The binder covered a mostly helical surface of a NifU-like protein from the Terrabacteria group, where hydrophobic side chains lie among arginines and beside cysteine-bearing loops. All structures and outcomes here were computed rather than measured, so every effect on binding is a prediction.

Target sequence: MSYGNIENLYRQVIMDHYKTPRNKGLKNDDENYINVHIKNPTCGDDITIQVKIKDNIIEDVKHDGTGCSISMSAASVMTETIKGKKTDEALKIMTNYVNMVKGDDFDEELEMGDAMVYQGVSQFPARFKCATIAWKALNKAIEKSKE

Starting design, a 94-residue minibinder: HPKDYEISEELFELFKKSPKIHNAIFFMALGFKETAKKIGENEYEESETVEGKTFTMILKDGIFYLYNENGNLLLRLIEDKTFDFFKKIDKLLQ

Predicted structure:
């Protein structure tokens, strides 16, 4: 792609995940889901992630909340990327994604699905938190599953 | 009843010549309220420098206004129409 045609595709994917979010909507009163709520009072992001883990496999993941278009679309992307993965694999993807978003070295061959579309965020540090908050919640959920 | 958006010739040419500037304005708009400085009732401001050019975005009463460093208006965009705008510009520039 020349002239930023890949950036056009990436923008379309981000907007699609915001407009048509995957895995949105929380499961009420299901003790098999681990709940993580992250609220940032200074920037207004308020996101809840629910993860169902069995035998170190992420069987289901749900999200809901409020926030900017970047954080809400990234939550949708995160859930689609890691659903069905082993917890170790999901953490490897998370680390790689966070490196990519922050402009650090990352493994371009690691399959991250639609998460790749946030690569352009690395040029705008003000957007790092929005792009990573859902993945931070995932990390906390996996940690809680080991307690 | 104003149009949903009005883009200056200057900004349209910048988007055409620089995918980086195009992407910068996109991410400024999408994350704006989370990072912008509140400067009044329902009024927020953020500036970014991209490829040596400084852009100032103001969100006031649901409308984005984008200015260059000389204070010239580059874009007026109704906030709720942000996605429609970027989708249309992407199609025009393909």
């Amino acid at each position: 792609m020349s002239y930023g045609n890949i950036e056009n595709l990436y923008r379309q994917v981000i907007m699609d995940h915001y407009k048509t979010p995957r895995n949105k909507g929380l499961k009420n009163d299901d003790e098999n889901y681990i709940n993580v709520h992250i609220k940032n009072p200074t920037c207004g992001d308020d996101i809840t992630i629910q993860v169902k883990i069995k035998d170190n496999i992420i069987e289901d993941v749900k999200h809901d909340g409020t926030g900017c278009s970047i954080s809400m679309s990234a939550a949708s992307v995160m859930t689609e990327t890691i659903k069905g993965k082993k917890t170790d694999e999901a953490l490897k993807i998370m680390t790689n994604y966070v490196n990519m978003v922050k402009g650090d070295d990352f493994d371009e061959e690691l399959e991250m699905g639609d998460a790749m579309v946030y690569q352009g965020v690395s040029q705008f540090p003000a957007r790092f938190k929005c792009a990573t908050i859902a993945w931070k919640a995932l990390n906390k959920a996996i940690e809680k599953s080991k307690e | 009843h104003p149009k949903d958006y009005e883009i200056s010739e200057e900004l349209f040419e910048l988007f055409k010549k620089s995918p980086k500037i195009h992407n910068a304005i996109f991410f400024m708009a999408l994350g704006f309220k989370e990072t912008a400085k509140k400067i009044g009732e329902n009024e927020y401001e953020e500036s970014e420098t991209v490829e040596g050019k400084t852009f100032t975005m103001i969100l006031k009463d649901g409308i984005f206004y984008l200015y260059n460093e000389n204070g010239n208006l580059l874009l007026r965009l109704i906030e709720d129409k942000t996605f429609d705008f970027f989708k249309k510009i992407d199609k025009l520039l393909q």

Binder helix 2 laid F26 and F27 against a target patch that included I14, M15, I70 and F124. The following loop and strand 3 reached target R127, while helix 3 ran along the target helix bearing R11. This design was the initial running best.

## Mutant 1: F83Y, D90W

In binder helix 3, F83 rested against target M15, Y18 and S69, while D90 touched target N8, formed a salt bridge with R11 and hydrogen-bonded to Q12. The binder with F83Y and D90W was predicted to fall far short of the running best. Y83 touched target M15 and K19, and W90 lay against target N8 and Q12 without either polar bond. Losing the salt bridge probably contributed.

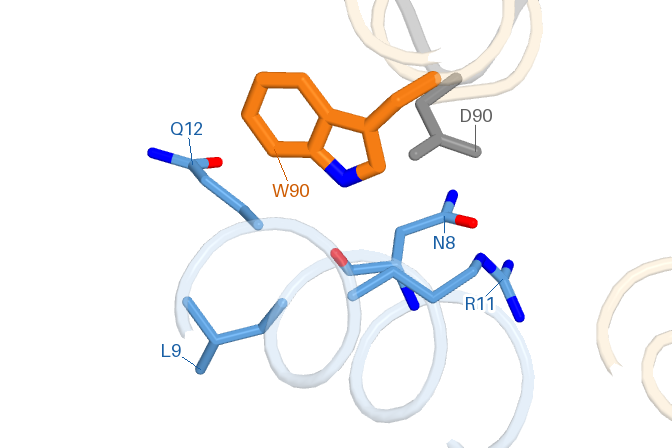
D90W beside target N8, R11 and Q12, with the old side chain gray, the new one orange and target residues blue. In every panel, a dashed line is a polar contact in that particular model; a bond that most other predictions lack is treated as absent in the text.

## Mutant 2: H22D, A24G

In binder helix 2, H22 hydrogen-bonded to target R11 and A24 touched target F124. Together, H22D and A24G seemed to diminish predicted affinity. D22 gained a salt bridge with target R11, but G24 hardly reached F124. Glycine's small size and poor helix propensity may have outweighed the new charge pair.

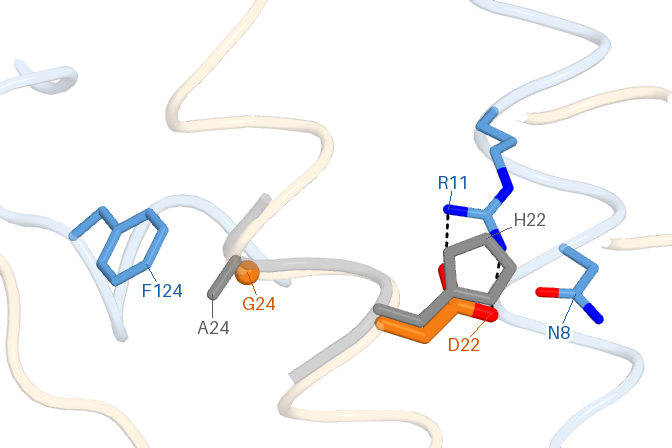
H22D and A24G with target N8, R11 and F124.

## Mutant 3: P19A, F83H, K87G

Binder P19, in helix 2, touched target Y3 and G4, while F83 and K87 in helix 3 shared target M15. With P19A, F83H and K87G introduced, the computed verdict for binding was severe impairment. No reliable bound arrangement emerged, so weaker packing around target M15 is only a possible cause.

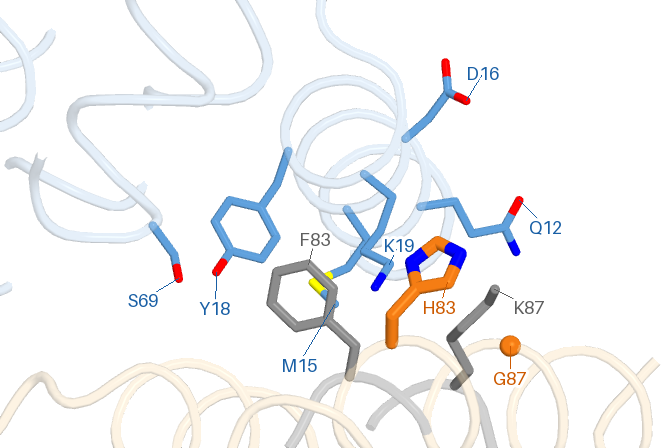
F83H and K87G near target M15, Y18, K19 and S69.

## Mutant 4: N23Y, E34A

N23 in binder helix 2 touched target E7 and hydrogen-bonded to R11. Binder loop residue E34 lay against target C43, C68 and C130, near the like-charged D45. The binder with N23Y and E34A was expected to underperform the running best by a wide margin. Its placement was uncertain, perhaps because tyrosine was too bulky for the asparagine's site.

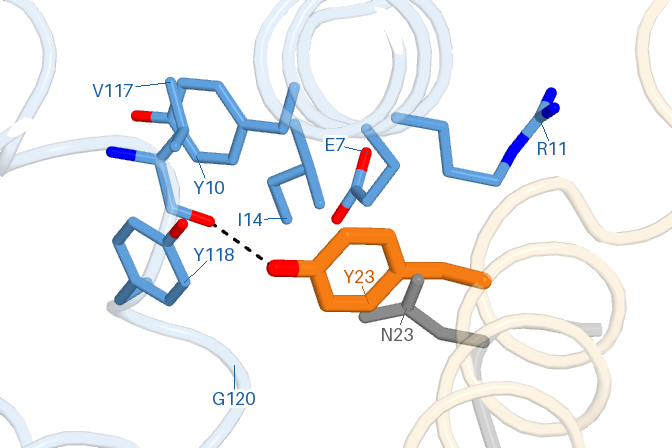
N23Y among target E7, Y10, R11 and I14.

## Mutant 5: K20E, E34N

K20 in binder helix 2 hydrogen-bonded to target Q123, and binder E34 faced the target cysteines. K20E with E34N appeared to cut predicted affinity sharply. The complex could not be modeled with confidence, leaving the cause open. Any relief from repulsion by target D45 was evidently insufficient.

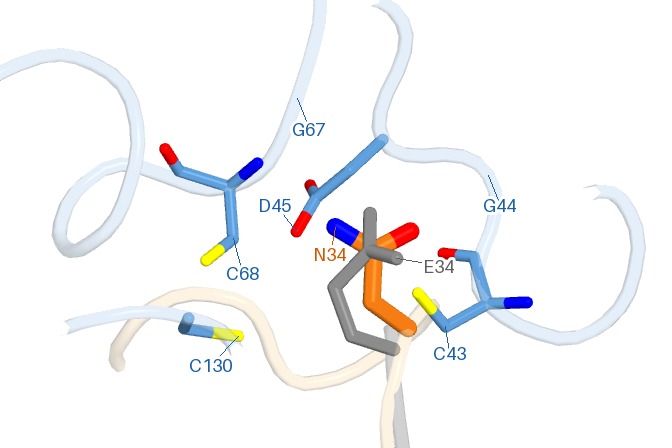
E34N, overlaid on the earlier design's pose, near target C43, D45, C68 and C130.

## Mutant 6: A24K, F83Y

Binder A24 sat against target F124, and binder F83 against target M15, Y18 and S69. For A24K with F83Y, the prediction was a large impairment of binding. No dependable pose was found. Both mutations added size and polarity at largely hydrophobic contacts, which may have hindered close packing.

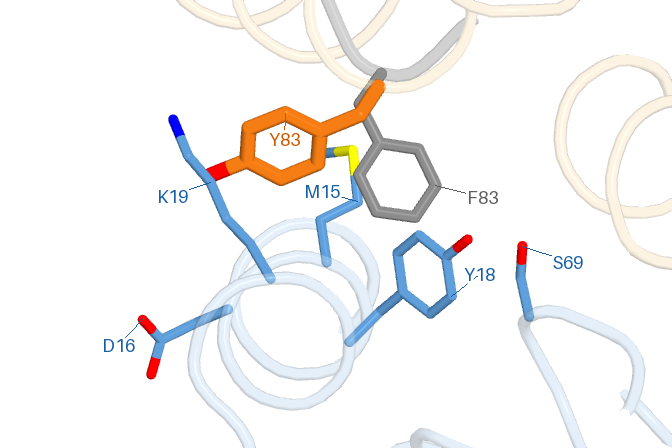
F83Y beside target M15, Y18, K19 and S69.

## Mutant 7: K20R, L30M, E46V

Binder K20 bonded to target Q123, loop residue L30 touched target S69 and I70, and E46 in strand 3 formed a salt bridge with target R127. The binder with K20R, L30M and E46V was predicted to trail the running best badly. Its contacts could not be established, but valine cannot form that salt bridge, which was one plausible cost.

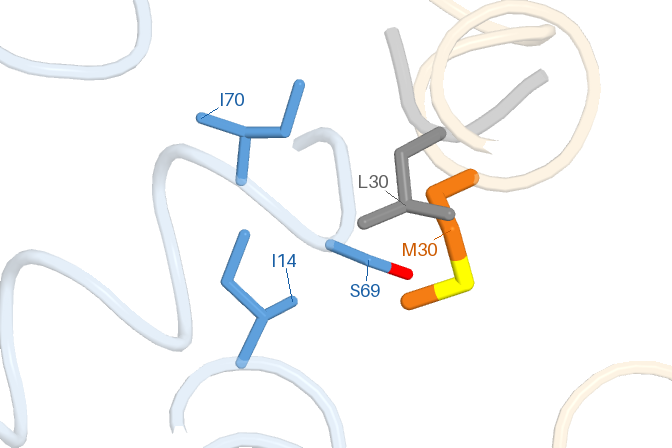
L30M with target I14, S69 and I70.

## Mutant 8: H22Q, F26Q

Binder H22 and F26 both met target R11, and F26 also covered target I14 and M15. H22Q with F26Q seemed to weaken modeled affinity greatly. The binder had no convincing placement, possibly because polar glutamine was a poor substitute for an aromatic ring on this hydrophobic patch.

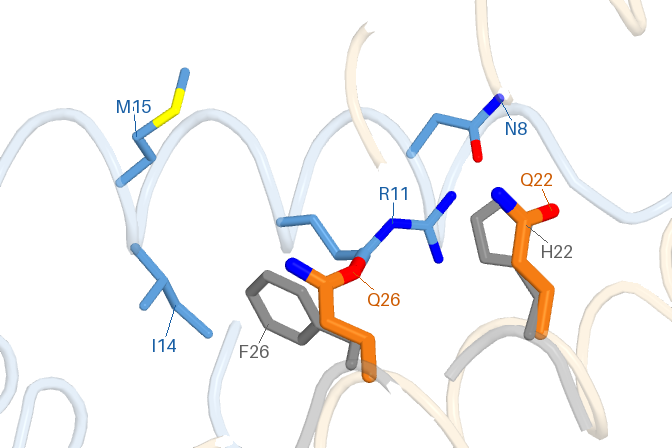
F26Q and H22Q near target N8, R11, I14 and M15.

## Mutant 9: G31R, E46D

G31 in the binder loop only grazed target C68, I70 and R127, the arginine paired with binder E46. Once G31R and E46D were introduced, the computed verdict was much poorer binding. No trustworthy complex resulted. The added arginine may have repelled target R127, and the shorter aspartate may have struggled to reach it.

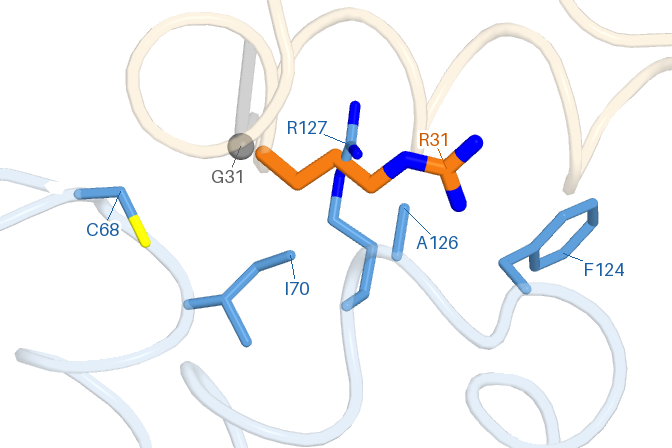
G31R, overlaid on the earlier design's pose, near target C68, I70 and R127.

## Mutant 10: E34F, T35M, D90L

In the binder loop, E34 touched the target cysteines, while T35 touched target A126 and hydrogen-bonded to R127. Binder D90 paired with target R11. The binder with E34F, T35M and D90L was predicted to perform far below the running best. F34 and M35 both reached target C43, and L90 touched target N8 and Q12. The polar bonds from positions 35 and 90 to the arginines were gone, and nonpolar contact apparently did not compensate.

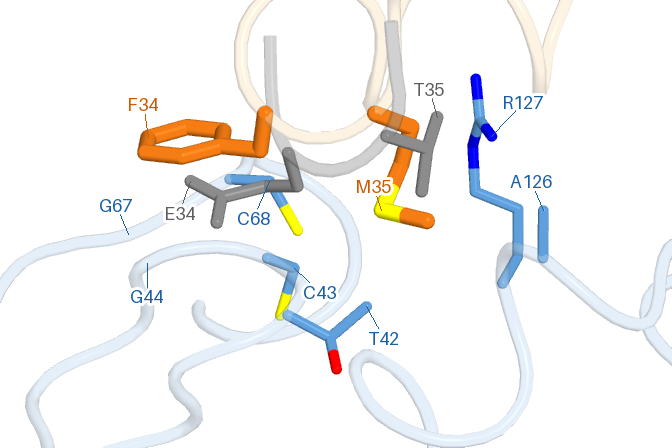
E34F and T35M with target C43, C68, A126 and R127.

## Mutant 11: H22A, T35Y, E48L

Binder H22 and T35 hydrogen-bonded to target R11 and R127, respectively, while E48 in strand 3 scarcely reached target A126. H22A, T35Y and E48L together seemed to enhance predicted affinity, and this mutant became the running best. Y35 spread over target C43, A126, R127 and C130, and L48 met target F124, whereas A22 kept little contact with target R11. Binder N23 also gained a hydrogen bond to the backbone of target E7. Broader packing plausibly outweighed the lost hydrogen bonds, although no single mutation can be credited.

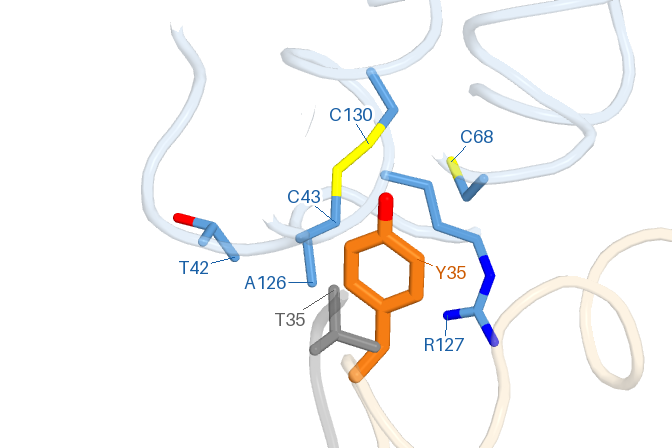
T35Y among target C43, A126, R127 and C130.

## Mutant 12: F26Y, E46R

In the new running best, F26 still covered target R11, I14 and M15, and E46 still paired with target R127. The binder with F26Y and E46R was computed to underperform it heavily. Y26 hydrogen-bonded to the backbone of target R11 but left I14 and M15, while R46 merely brushed target A126. The lost hydrophobic packing and the lost salt bridge were both likely costs.

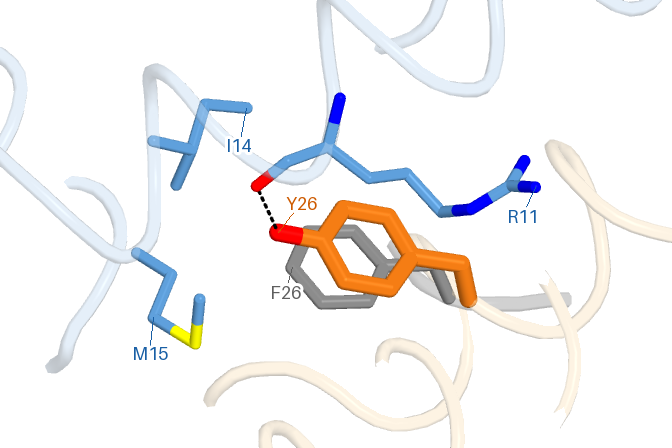
F26Y beside target R11, I14 and M15.

## Mutant 13: N23V, L30K, E46R

Binder N23 hydrogen-bonded to target E7 and R11. Binder L30 touched target S69 and I70 and made a backbone hydrogen bond with R127, the partner of binder E46. N23V, L30K and E46R appeared to reduce predicted affinity drastically. The pose was unresolved, but valine lacks a hydrogen-bonding side chain, and the added positive charges may have repelled target R127.

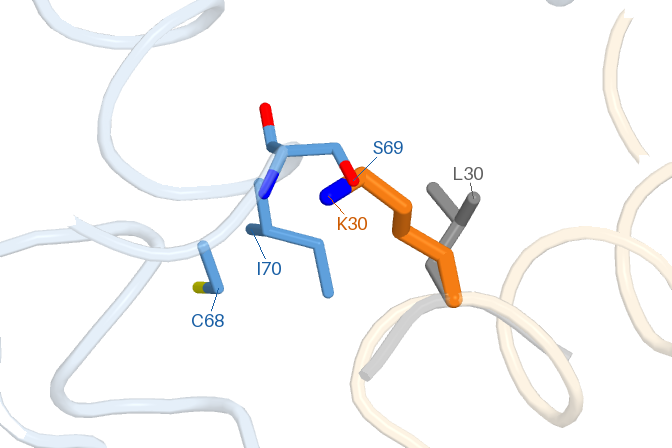
L30K, overlaid on the earlier design's pose, near target C68, S69 and I70.

## Mutant 14: F27I, K87E

F27 in binder helix 2 contacted target I14, I70, Y118, G120, V121 and F124 and made a backbone hydrogen bond with R127. K87 in helix 3 touched target M15. With F27I and K87E introduced, the predicted verdict for binding was improvement, and both were carried forward. I27 kept only target G120, V121 and F124, while E87 retained target M15 and added a salt bridge with K19. That charge pair may have more than paid for the reduced packing, though neither mutation was tested alone.

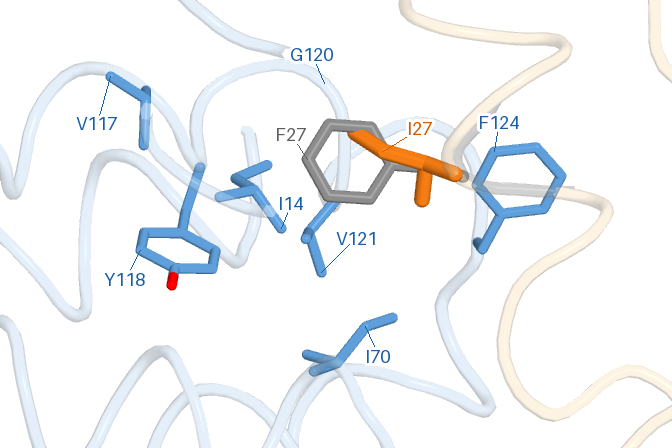
F27I among target I14, I70, G120, V121 and F124.

## Mutant 15: G31D, L93M

Binder G31 in the loop and L93 in helix 3 made only glancing contact with target R127 and R11, respectively. The binder with G31D and L93M was predicted to outbind the running best, and replaced it. D31 settled against target C68, hydrogen-bonded to the backbone and side chain of S69, and formed a salt bridge with R127. M93 stayed at the fringe of the interface, so the aspartate seems the likelier contributor, although its effect was not isolated.

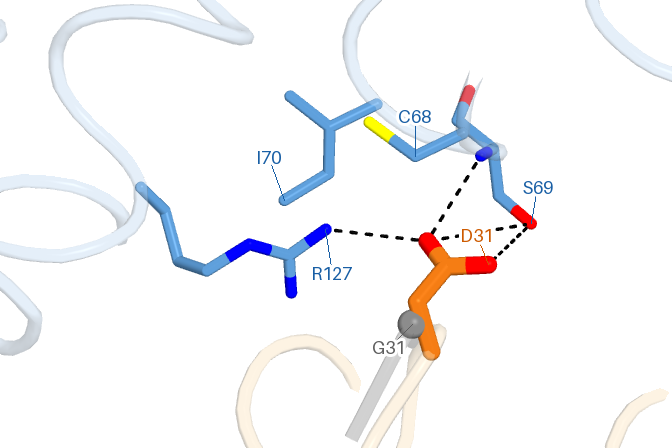
G31D with target C68, S69, I70 and R127.

## Mutant 16: A22G, Y35R

Binder A22 lay just within reach of target R11, and binder Y35 rested on target A126 and R127. A22G with Y35R seemed to diminish computed affinity steeply, and neither was kept. The contacts changed little, but R35 placed a positive charge next to target R127. Repulsion there probably hurt, and glycine may also have loosened helix 2.

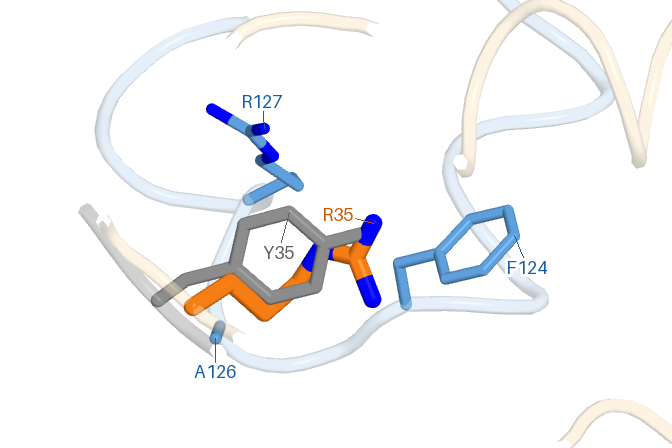
Y35R near target F124, A126 and R127.

## The overall best design

Mutant 15 was the overall best, carrying H22A, F27I, G31D, T35Y, E48L, K87E and L93M. It was predicted to bind far better than the starting design, and its interface was modeled with confidence.

Final sequence: HPKDYEISEELFELFKKSPKIANAIFIMALDFKEYAKKIGENEYEESLTVEGKTFTMILKDGIFYLYNENGNLLLRLIEDKTFDFFEKIDKLMQ

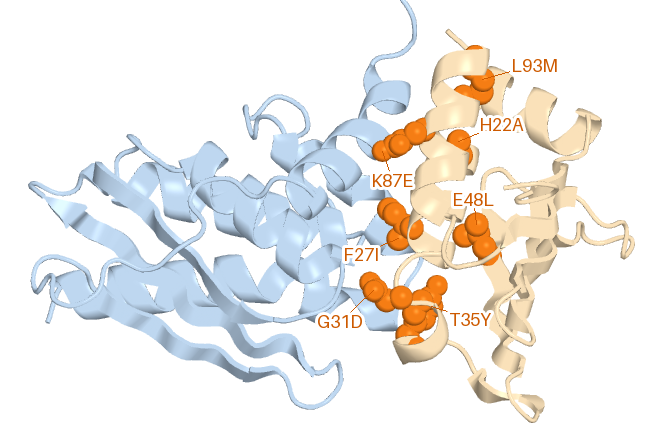
The final complex, with the target pale blue, the binder pale orange and side chains that differ from the start as orange spheres.

## What this target wants from a binder

The predictions favored a hydrophobic center bordered by acidic side chains. In the center, binder F26 covered target R11, I14 and M15, with binder F83 and F86 also meeting that methionine. Nonpolar binder residues I27, M28 and L48 gathered around target F124, and aromatic Y35 lay on target A126 and R127.

Around the border, binder D31, E87 and D90 paired with target R127, K19 and R11, respectively. A small polar residue at binder position 23 supplied hydrogen bonds to target E7 and R11, and binder K20 paired with target E7. The predictions also favored keeping binder E34 and E46: every mutant that replaced either fared far worse, although neither was among the final design's main contacts.

Because mutations always came in groups, the preferences at single positions remain inferences. The predictions went against designs with positive charge near target R127, more polar replacements for binder F26 or F83, hydrophobic replacements for binder D90, or new glycines in the interface helices.